Researcher: The target is the Activator of HSP90 ATPase from Cellulomonas chitinilytica.

Target sequence: MVELHLVRTYPAPRQLVWDAWTDPDQLAQWWGPRGVSTPRESIELDLRPGGRIRFDMVDDATGARYPNSGTVLEVDPPARLVWSDNGFPDGTGKGTTTVTFTAVADTTTILHVHVVTDLGDTLRADAERGWGSQLDRLADLLAG

Starting minibinder sequence: SLKESLDALAAHLPARVERRPGRTRFEFDLPSGHTRVFDVDDDEEDEEQRDTLTIILFRARGI

Predicted complex (target, then binder):
Amino acid sequence: MVELHLVRTYPAPRQLVWDAWTDPDQLAQWWGPRGVSTPRESIELDLRPGGRIRFDMVDDATGARYPNSGTVLEVDPPARLVWSDNGFPDGTGKGTTTVTFTAVADTTTILHVHVVTDLGDTLRADAERGWGSQLDRLADLLAG
Amino acid sequence: SLKESLDALAAHLPARVERRPGRTRFEFDLPSGHTRVFDVDDDEEDEEQRDTLTIILFRARGI
């Protein structure tokens, strides 16, 4: 079992950061590491406990399309999201992700991402690289 | 190392692995139906190939 912990400070009010995560029109603009597109029409977010998460990621270079799915575990607007994912097609590498949004002075948000997964320690740095790239795209969206 | 990460990835995806002295070729069959090839030496740390591995890790896992 492997745990990842990523922290970012965004110069944006907490509600704005929450909306970027929970509005499918916004999520489609930043979700996925650089080099990946997440088409809006593929996104299904039922943001309630037990709700379905579904999206496709597309490799920008090749056009290869990958379906992804998971289940919402917790939704506490605008402070906390928890969901599980289905891992690799063989059922390995499943994970649970917790995102918390902490407001600082109404203008700034500290975002914590905590991932618990059975991916194995060798791929930890690669998973962190992907999450970091994704969170950098969120920074770009919020700055724009 | 990139080779170690690729070996770990091969535990999760169908892969053909050809090992030669100082060099290893990985062919991954991706859920999309595409095949992705990495051909690396033992101490390879090519950033472009690592970026590709990261993209595959995120796509193939359904994160």

Modeller: All structures and mutation effects here come from computation, and none is an experimental measurement.

Researcher: What does R59→L do? The binder's R59, in its second helix, lies against the target's M57 and Y66 and forms a salt bridge with the target's D59.

Modeller: Predicted affinity increases greatly, and this variant becomes the baseline. Leucine keeps contact with those residues and adds the target's V36. Elsewhere, the binder's S32 gains a hydrogen bond to Y66, and its F58 reaches the target's Q134. The long, positive arginine probably fits poorly beside the target's methionine and tyrosine, despite its salt bridge.

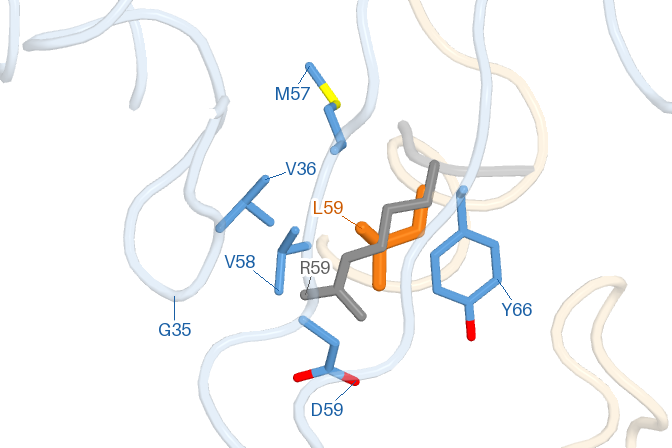
R59→L beside the target's V36, M57, D59 and Y66, with the old side chain gray, the new one orange and target residues blue. Throughout, dashed lines are the polar contacts of just the one model drawn; a bond that most other predictions lack is treated as absent in the text.

Researcher: What about R36→F with F58→W? The binder's R36, in its third strand, pairs with the target's D59. Its F58, in the second helix, nestles among the target's P33, A127, G130, W131 and Q134.

Modeller: Predicted binding is about the same, so the baseline stays. F36 gives up the salt bridge and rests on the target's A64. W58 keeps the phenylalanine's neighbours, adds M57 and hydrogen-bonds to Q134, while the binder's S32 loses Y66. The site seems to have room for a larger aromatic ring, though the two mutations could offset each other.

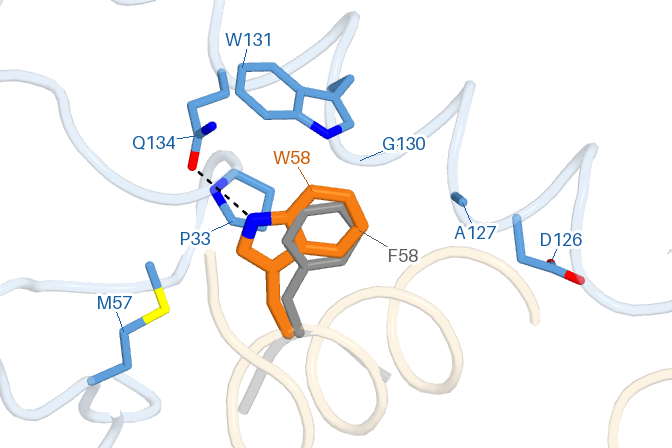
F58→W among the target's P33, M57, A127, G130, W131 and Q134.

Researcher: And R36→P alone, at that strand position facing the target's D59?

Modeller: There is little change in predicted affinity, and it is not kept. Proline makes no lasting contact with the target, which suggests that the arginine's salt bridge contributes little overall.

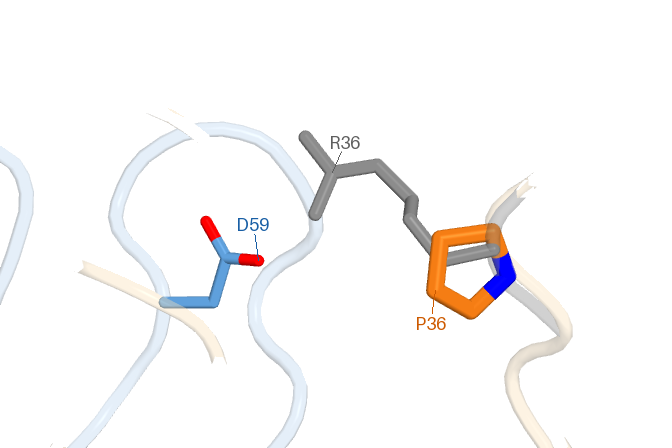
R36→P with the target's D59.

Researcher: Take R61→Y with I63→M. The binder's R61, ending the second helix, forms a salt bridge with the target's D85, lies along G87 and F88, and hydrogen-bonds to T117 and the G93 backbone. Its I63, at the tail, touches the target's W131.

Modeller: Predicted affinity holds roughly level, leaving the baseline in place. Tyrosine loses the salt bridge but preserves the hydrogen bonds and the contact with G87 and F88. Methionine touches A127 as well as W131. Reach and hydrogen bonding may matter more than charge at position 61, though neither mutation is seen alone.

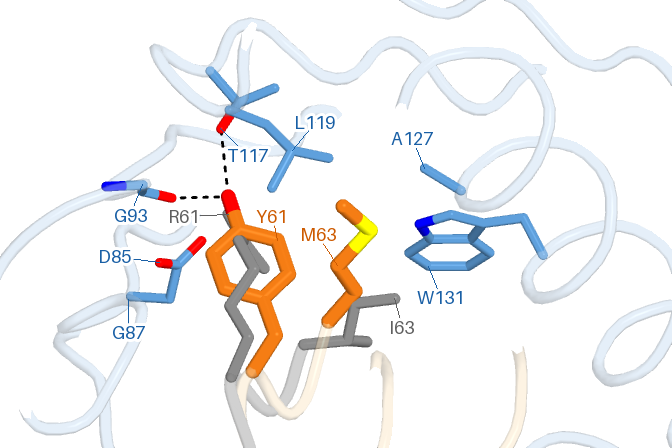
R61→Y and I63→M near the target's D85, G87, G93, T117, A127 and W131.

Researcher: How does E4→D fare? The binder's E4, in the first helix, only grazes the target's T122.

Modeller: Predicted binding is essentially unchanged, and E4 stays. Aspartate grazes T122 too. Shortening a side chain at the rim while keeping its charge probably alters little that the target encounters.

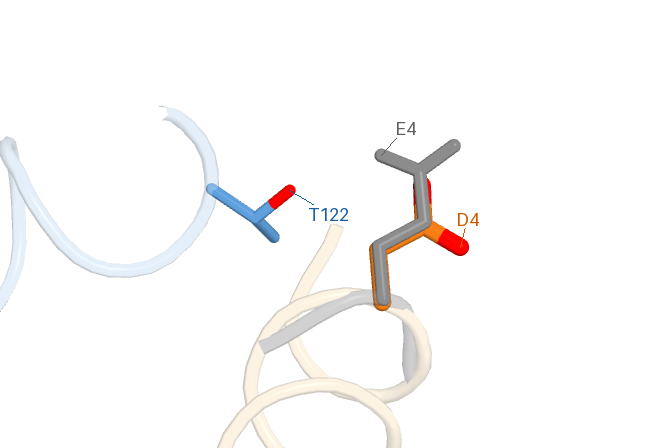
E4→D near the target's T122.

Researcher: Suppose E4→K comes with L9→F. Besides that rim position near T122, this changes the binder's L9, also in the first helix, which leans on the target's F88.

Modeller: Predicted affinity falls, and the pair is dropped. K4 remains marginal to T122. F9 touches both F88 and L123, but the binder's L53 loses the target's D126. The larger ring may crowd the place where the binder's helices meet the target, although the charge reversal could also be responsible.

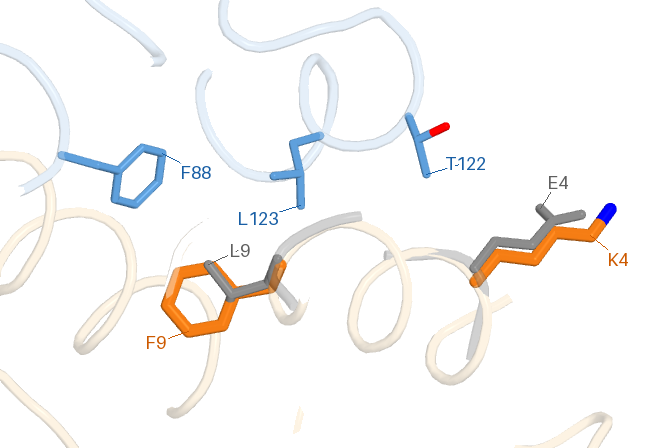
L9→F and E4→K with the target's F88, T122 and L123.

Researcher: What happens with L59→E? The baseline's leucine in the second helix contacts the target's V36, M57, D59 and Y66.

Modeller: The variant is about level with the baseline in predicted affinity, so leucine stays. Glutamate keeps Y66 and makes a backbone hydrogen bond to N68, but it loses V36 and M57 and brings its negative charge close to the target's D59. New contacts from the binder's H34, I55 and A60 may compensate. Since glutamate does about as well as leucine, the earlier gain probably owes more to removing arginine than to adding a hydrophobic group.

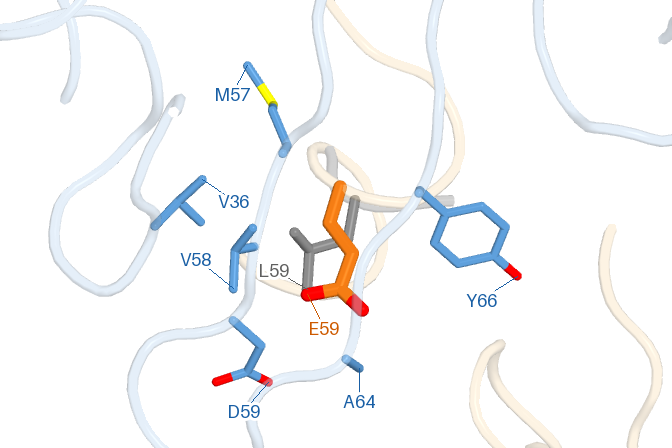
L59→E with the target's V36, M57, D59 and Y66.

Researcher: Consider A11→R with T54→I. The binder's A11, in the first helix, just brushes the target's D90, and its T54, in the second, sits against the target's R129.

Modeller: Predicted binding is stronger, and both mutations enter the baseline. R11 still only brushes D90, whereas I54 spans D126 and R129. The binder's sheet also settles differently: L30 meets the target's A64 and H34 hydrogen-bonds to the T62 backbone, while P31 leaves P89 and S32 leaves Y66. Isoleucine may cover the carbon portions of those charged side chains better, and arginine may feel some attraction to D90. Neither can be credited separately.

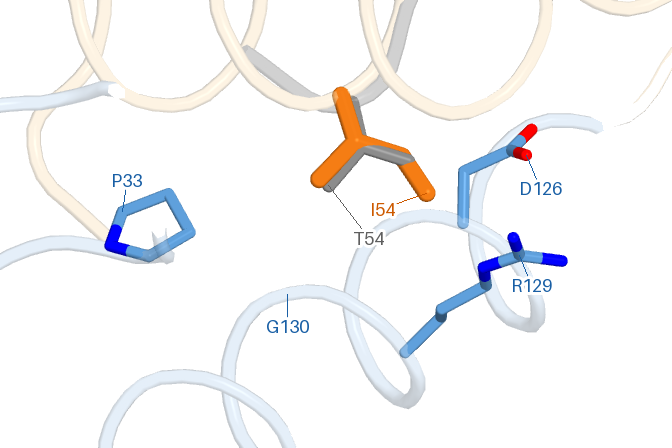
T54→I with the target's P33, D126, R129 and G130.

Researcher: On this baseline, what does E4→D do? The binder's E4 is still at the fringe, by the target's T122.

Modeller: It makes no real difference to predicted affinity and is not adopted. Aspartate has the same glancing contact, so side-chain length seems unimportant here.

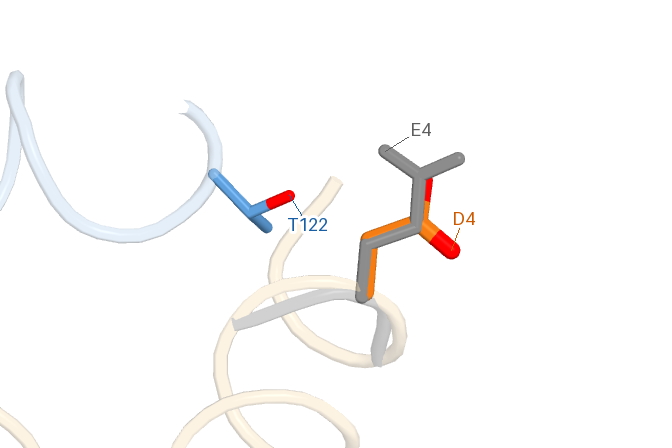
E4→D alongside the target's T122.

Researcher: And E4→D together with D51→E? Along with that fringe residue, this alters the binder's D51, which forms a salt bridge from the second helix to the target's R129.

Modeller: Predicted binding stays much as it is, and so does the baseline. D4 skims T122, and E51 keeps the salt bridge. The flexible target arginine can presumably meet an acid of either length.

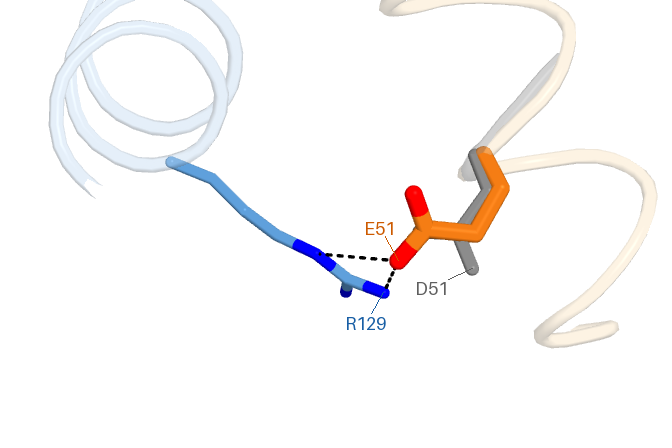
D51→E with the target's R129.

Researcher: What if that same partner of the target's R129 becomes proline, D51→P?

Modeller: Predicted affinity decreases, so D51 is retained. Proline has no persistent target contact, although the binder's I54 now reaches the target's P33. The salt bridge is gone, but the likelier problem is the backbone: proline lacks the amide hydrogen that helical hydrogen bonding needs, and it may distort the helix carrying much of the interface.

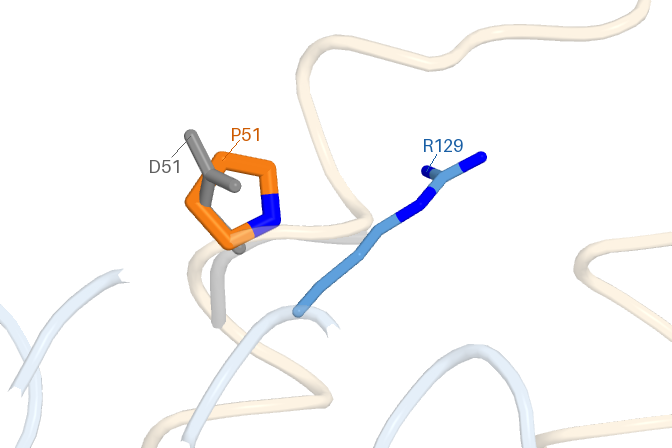
D51→P with the target's R129.

Researcher: How about E4→D with T52→I? The binder's E4 skims the target's T122, while its T52, in the second helix, has no regular partner on the target.

Modeller: The pair leaves predicted affinity about where it is, and neither is kept. D4 stays peripheral and I52 finds no partner either, so the added hydrophobic surface apparently has nothing on the target to cover.

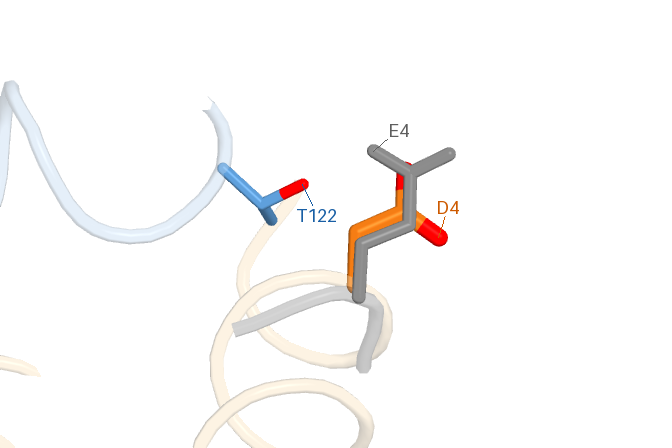
E4→D and the target's T122.

Researcher: What does D51→E do by itself to the binder's pairing with the target's R129?

Modeller: Predicted binding is comparable, and the baseline stands. Glutamate maintains the salt bridge, so its extra methylene appears to be accommodated without benefit.

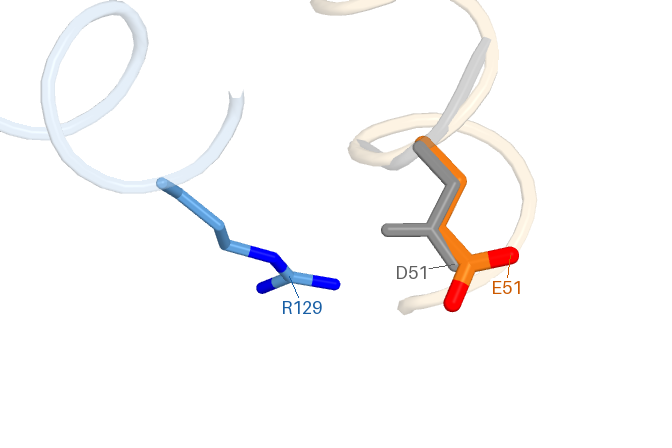
D51→E facing the target's R129.

Researcher: What about S32→P? The binder's S32 lies in the loop between its second and third strands and makes no sustained target contact in this baseline.

Modeller: Predicted affinity hardly moves, and serine stays. Proline also remains clear of the target. The binder's L30 loses the target's A64 and H34 loses T62, while P31 and L59 pick up A64 and I54 picks up P33. The loop seems to accept a rigid residue by trading contacts of similar worth.

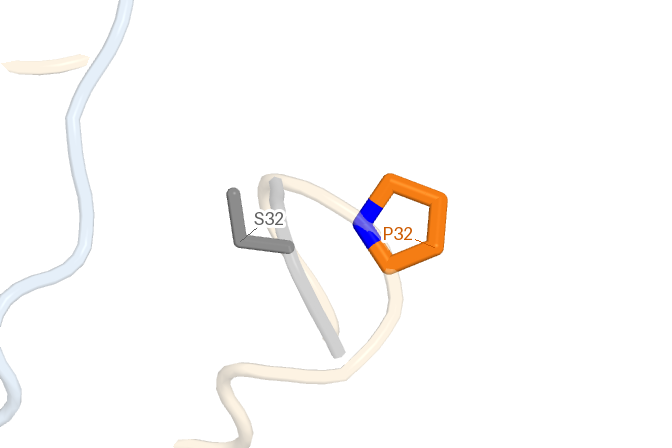
S32→P, with the old binder laid onto the new pose and no target residue near enough to draw.

Researcher: Take E4→D with D29→T. The binder's E4 lightly touches the target's T122, and its D29, in the second strand, lightly touches the target's Y66.

Modeller: No appreciable change in predicted binding follows, so the baseline is unaltered. Both replacements keep those faint contacts. Position 29 is probably too peripheral for the loss of its charge to matter.

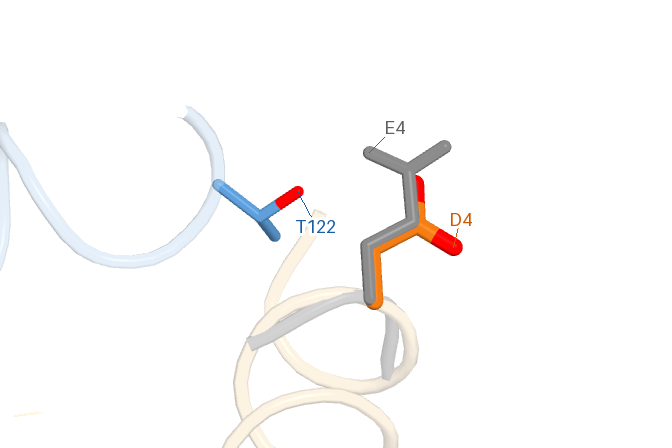
E4→D next to the target's T122.

Researcher: And T52→I alone, at the second-helix position that has no target partner?

Modeller: Predicted affinity is nearly the same, and threonine remains. Isoleucine still does not engage the target. The same substitution at position 54, part of an earlier gain, does face the target, so placement probably counts for more than hydrophobicity alone.

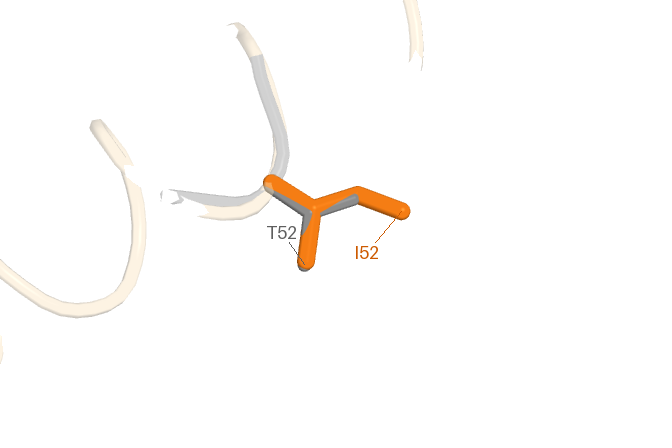
T52→I, with no target residue near enough to draw.

Researcher: What comes of L57→Y with F58→T? Both are in the binder's second helix. L57 touches the target's F88, D126 and A127, and F58 sits among P33, A127, G130, W131 and Q134.

Modeller: Predicted binding is much weaker, and the variant is set aside. T58 touches only P33 and M57, losing hold of the target's helix. Y57 keeps F88 and A127 and exchanges D126 for L119, while the binder's L13 comes away from F88. Small, polar threonine probably leaves a hollow where the ring lay against G130 and W131. Tyrosine's bulk may add to the cost, and the two effects cannot be separated.

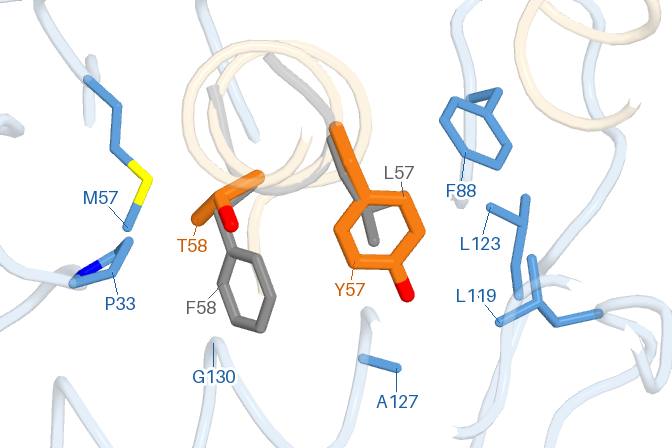
F58→T and L57→Y with the target's P33, M57, F88, L119, A127 and G130.

Researcher: How do S5→R and P31→V fare? The binder's S5, in the first helix, hydrogen-bonds to the target's D126. Its P31, in the second strand, rests against the target's Y66.

Modeller: Together they make predicted affinity fall, so neither is carried forward. R5 forms a salt bridge with D126 and touches T122 and L123, and V31 keeps Y66. However, the binder's R50 loses its salt bridge to D126, and its D51 loses the one to R129. The new arginine may compete with R50 and unsettle that charged network, though losing proline's rigidity could contribute too.

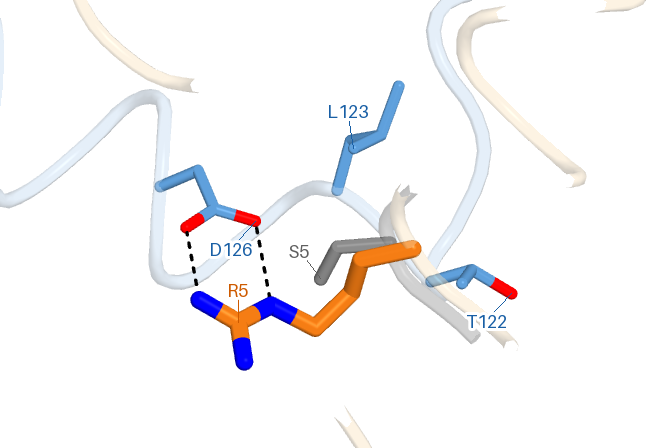
S5→R with the target's T122, L123 and D126.

Researcher: What about D51→L, putting a hydrophobic residue where the binder's second helix pairs with the target's R129?

Modeller: Predicted binding is roughly unchanged, and the baseline is kept. Leucine only grazes R129. The binder's P31 and S32 regain the target's P89 and Y66 respectively, while L30 loses A64 and H34 loses T62. The salt bridge therefore looks dispensable. Leucine suits a helix, which supports the idea that proline's cost here comes from its backbone.

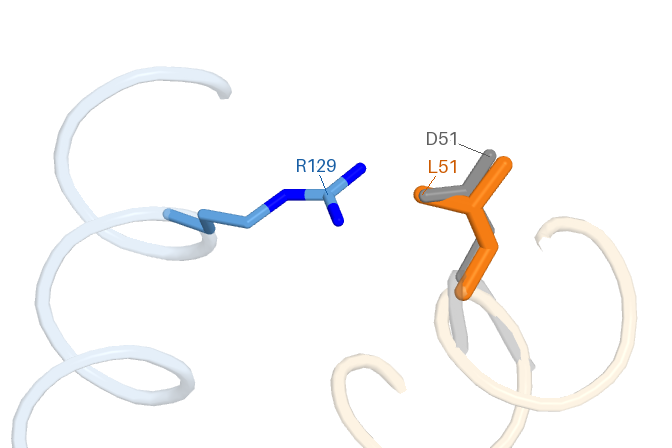
D51→L with the target's R129.

Researcher: Which design is best overall?

Modeller: The one carrying R59→L, A11→R and T54→I. Its predicted binding is much stronger than the starting design's, and its interface is modelled with confidence.

Final sequence: SLKESLDALARHLPARVERRPGRTRFEFDLPSGHTRVFDVDDDEEDEEQRDTLIIILFLARGI

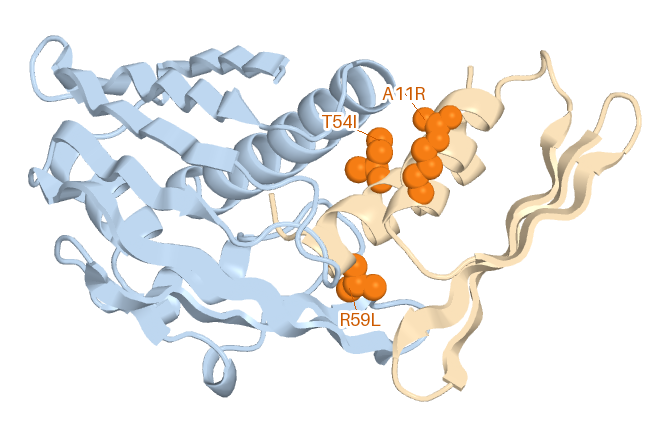
The whole final complex, with the target pale blue, the binder pale orange and the side chains that differ from the start as orange spheres.

Researcher: So what does this target want from a binder?

Modeller: The predictions favor an intact second helix carrying most of the interface. They favor a large aromatic residue at binder position 58, against the target's P33, A127, G130 and W131, with leucine beside it at 57. At 59, facing the target's M57 and Y66, leucine or glutamate does far better than arginine. Isoleucine at 54, over the target's D126 and R129, is favored in combination with arginine at 11. Position 61 appears to suit a long side chain that can hydrogen-bond to the target's T117 and G93. The binder's L9, H12 and L13 help enclose the target's F88, while its L30, P31 and H34 cover the stretch from T62 to Y66.

The salt bridges from binder positions 36 and 51 each appear optional, and the mutations at 4, 29, 32 and 52 offer no predicted gain. The things to avoid are arginine at 59, proline at 51 and, above all among the pairs, L57→Y with F58→T. The predictions also disfavor E4→K with L9→F and S5→R with P31→V, where new contacts come at the expense of existing ones.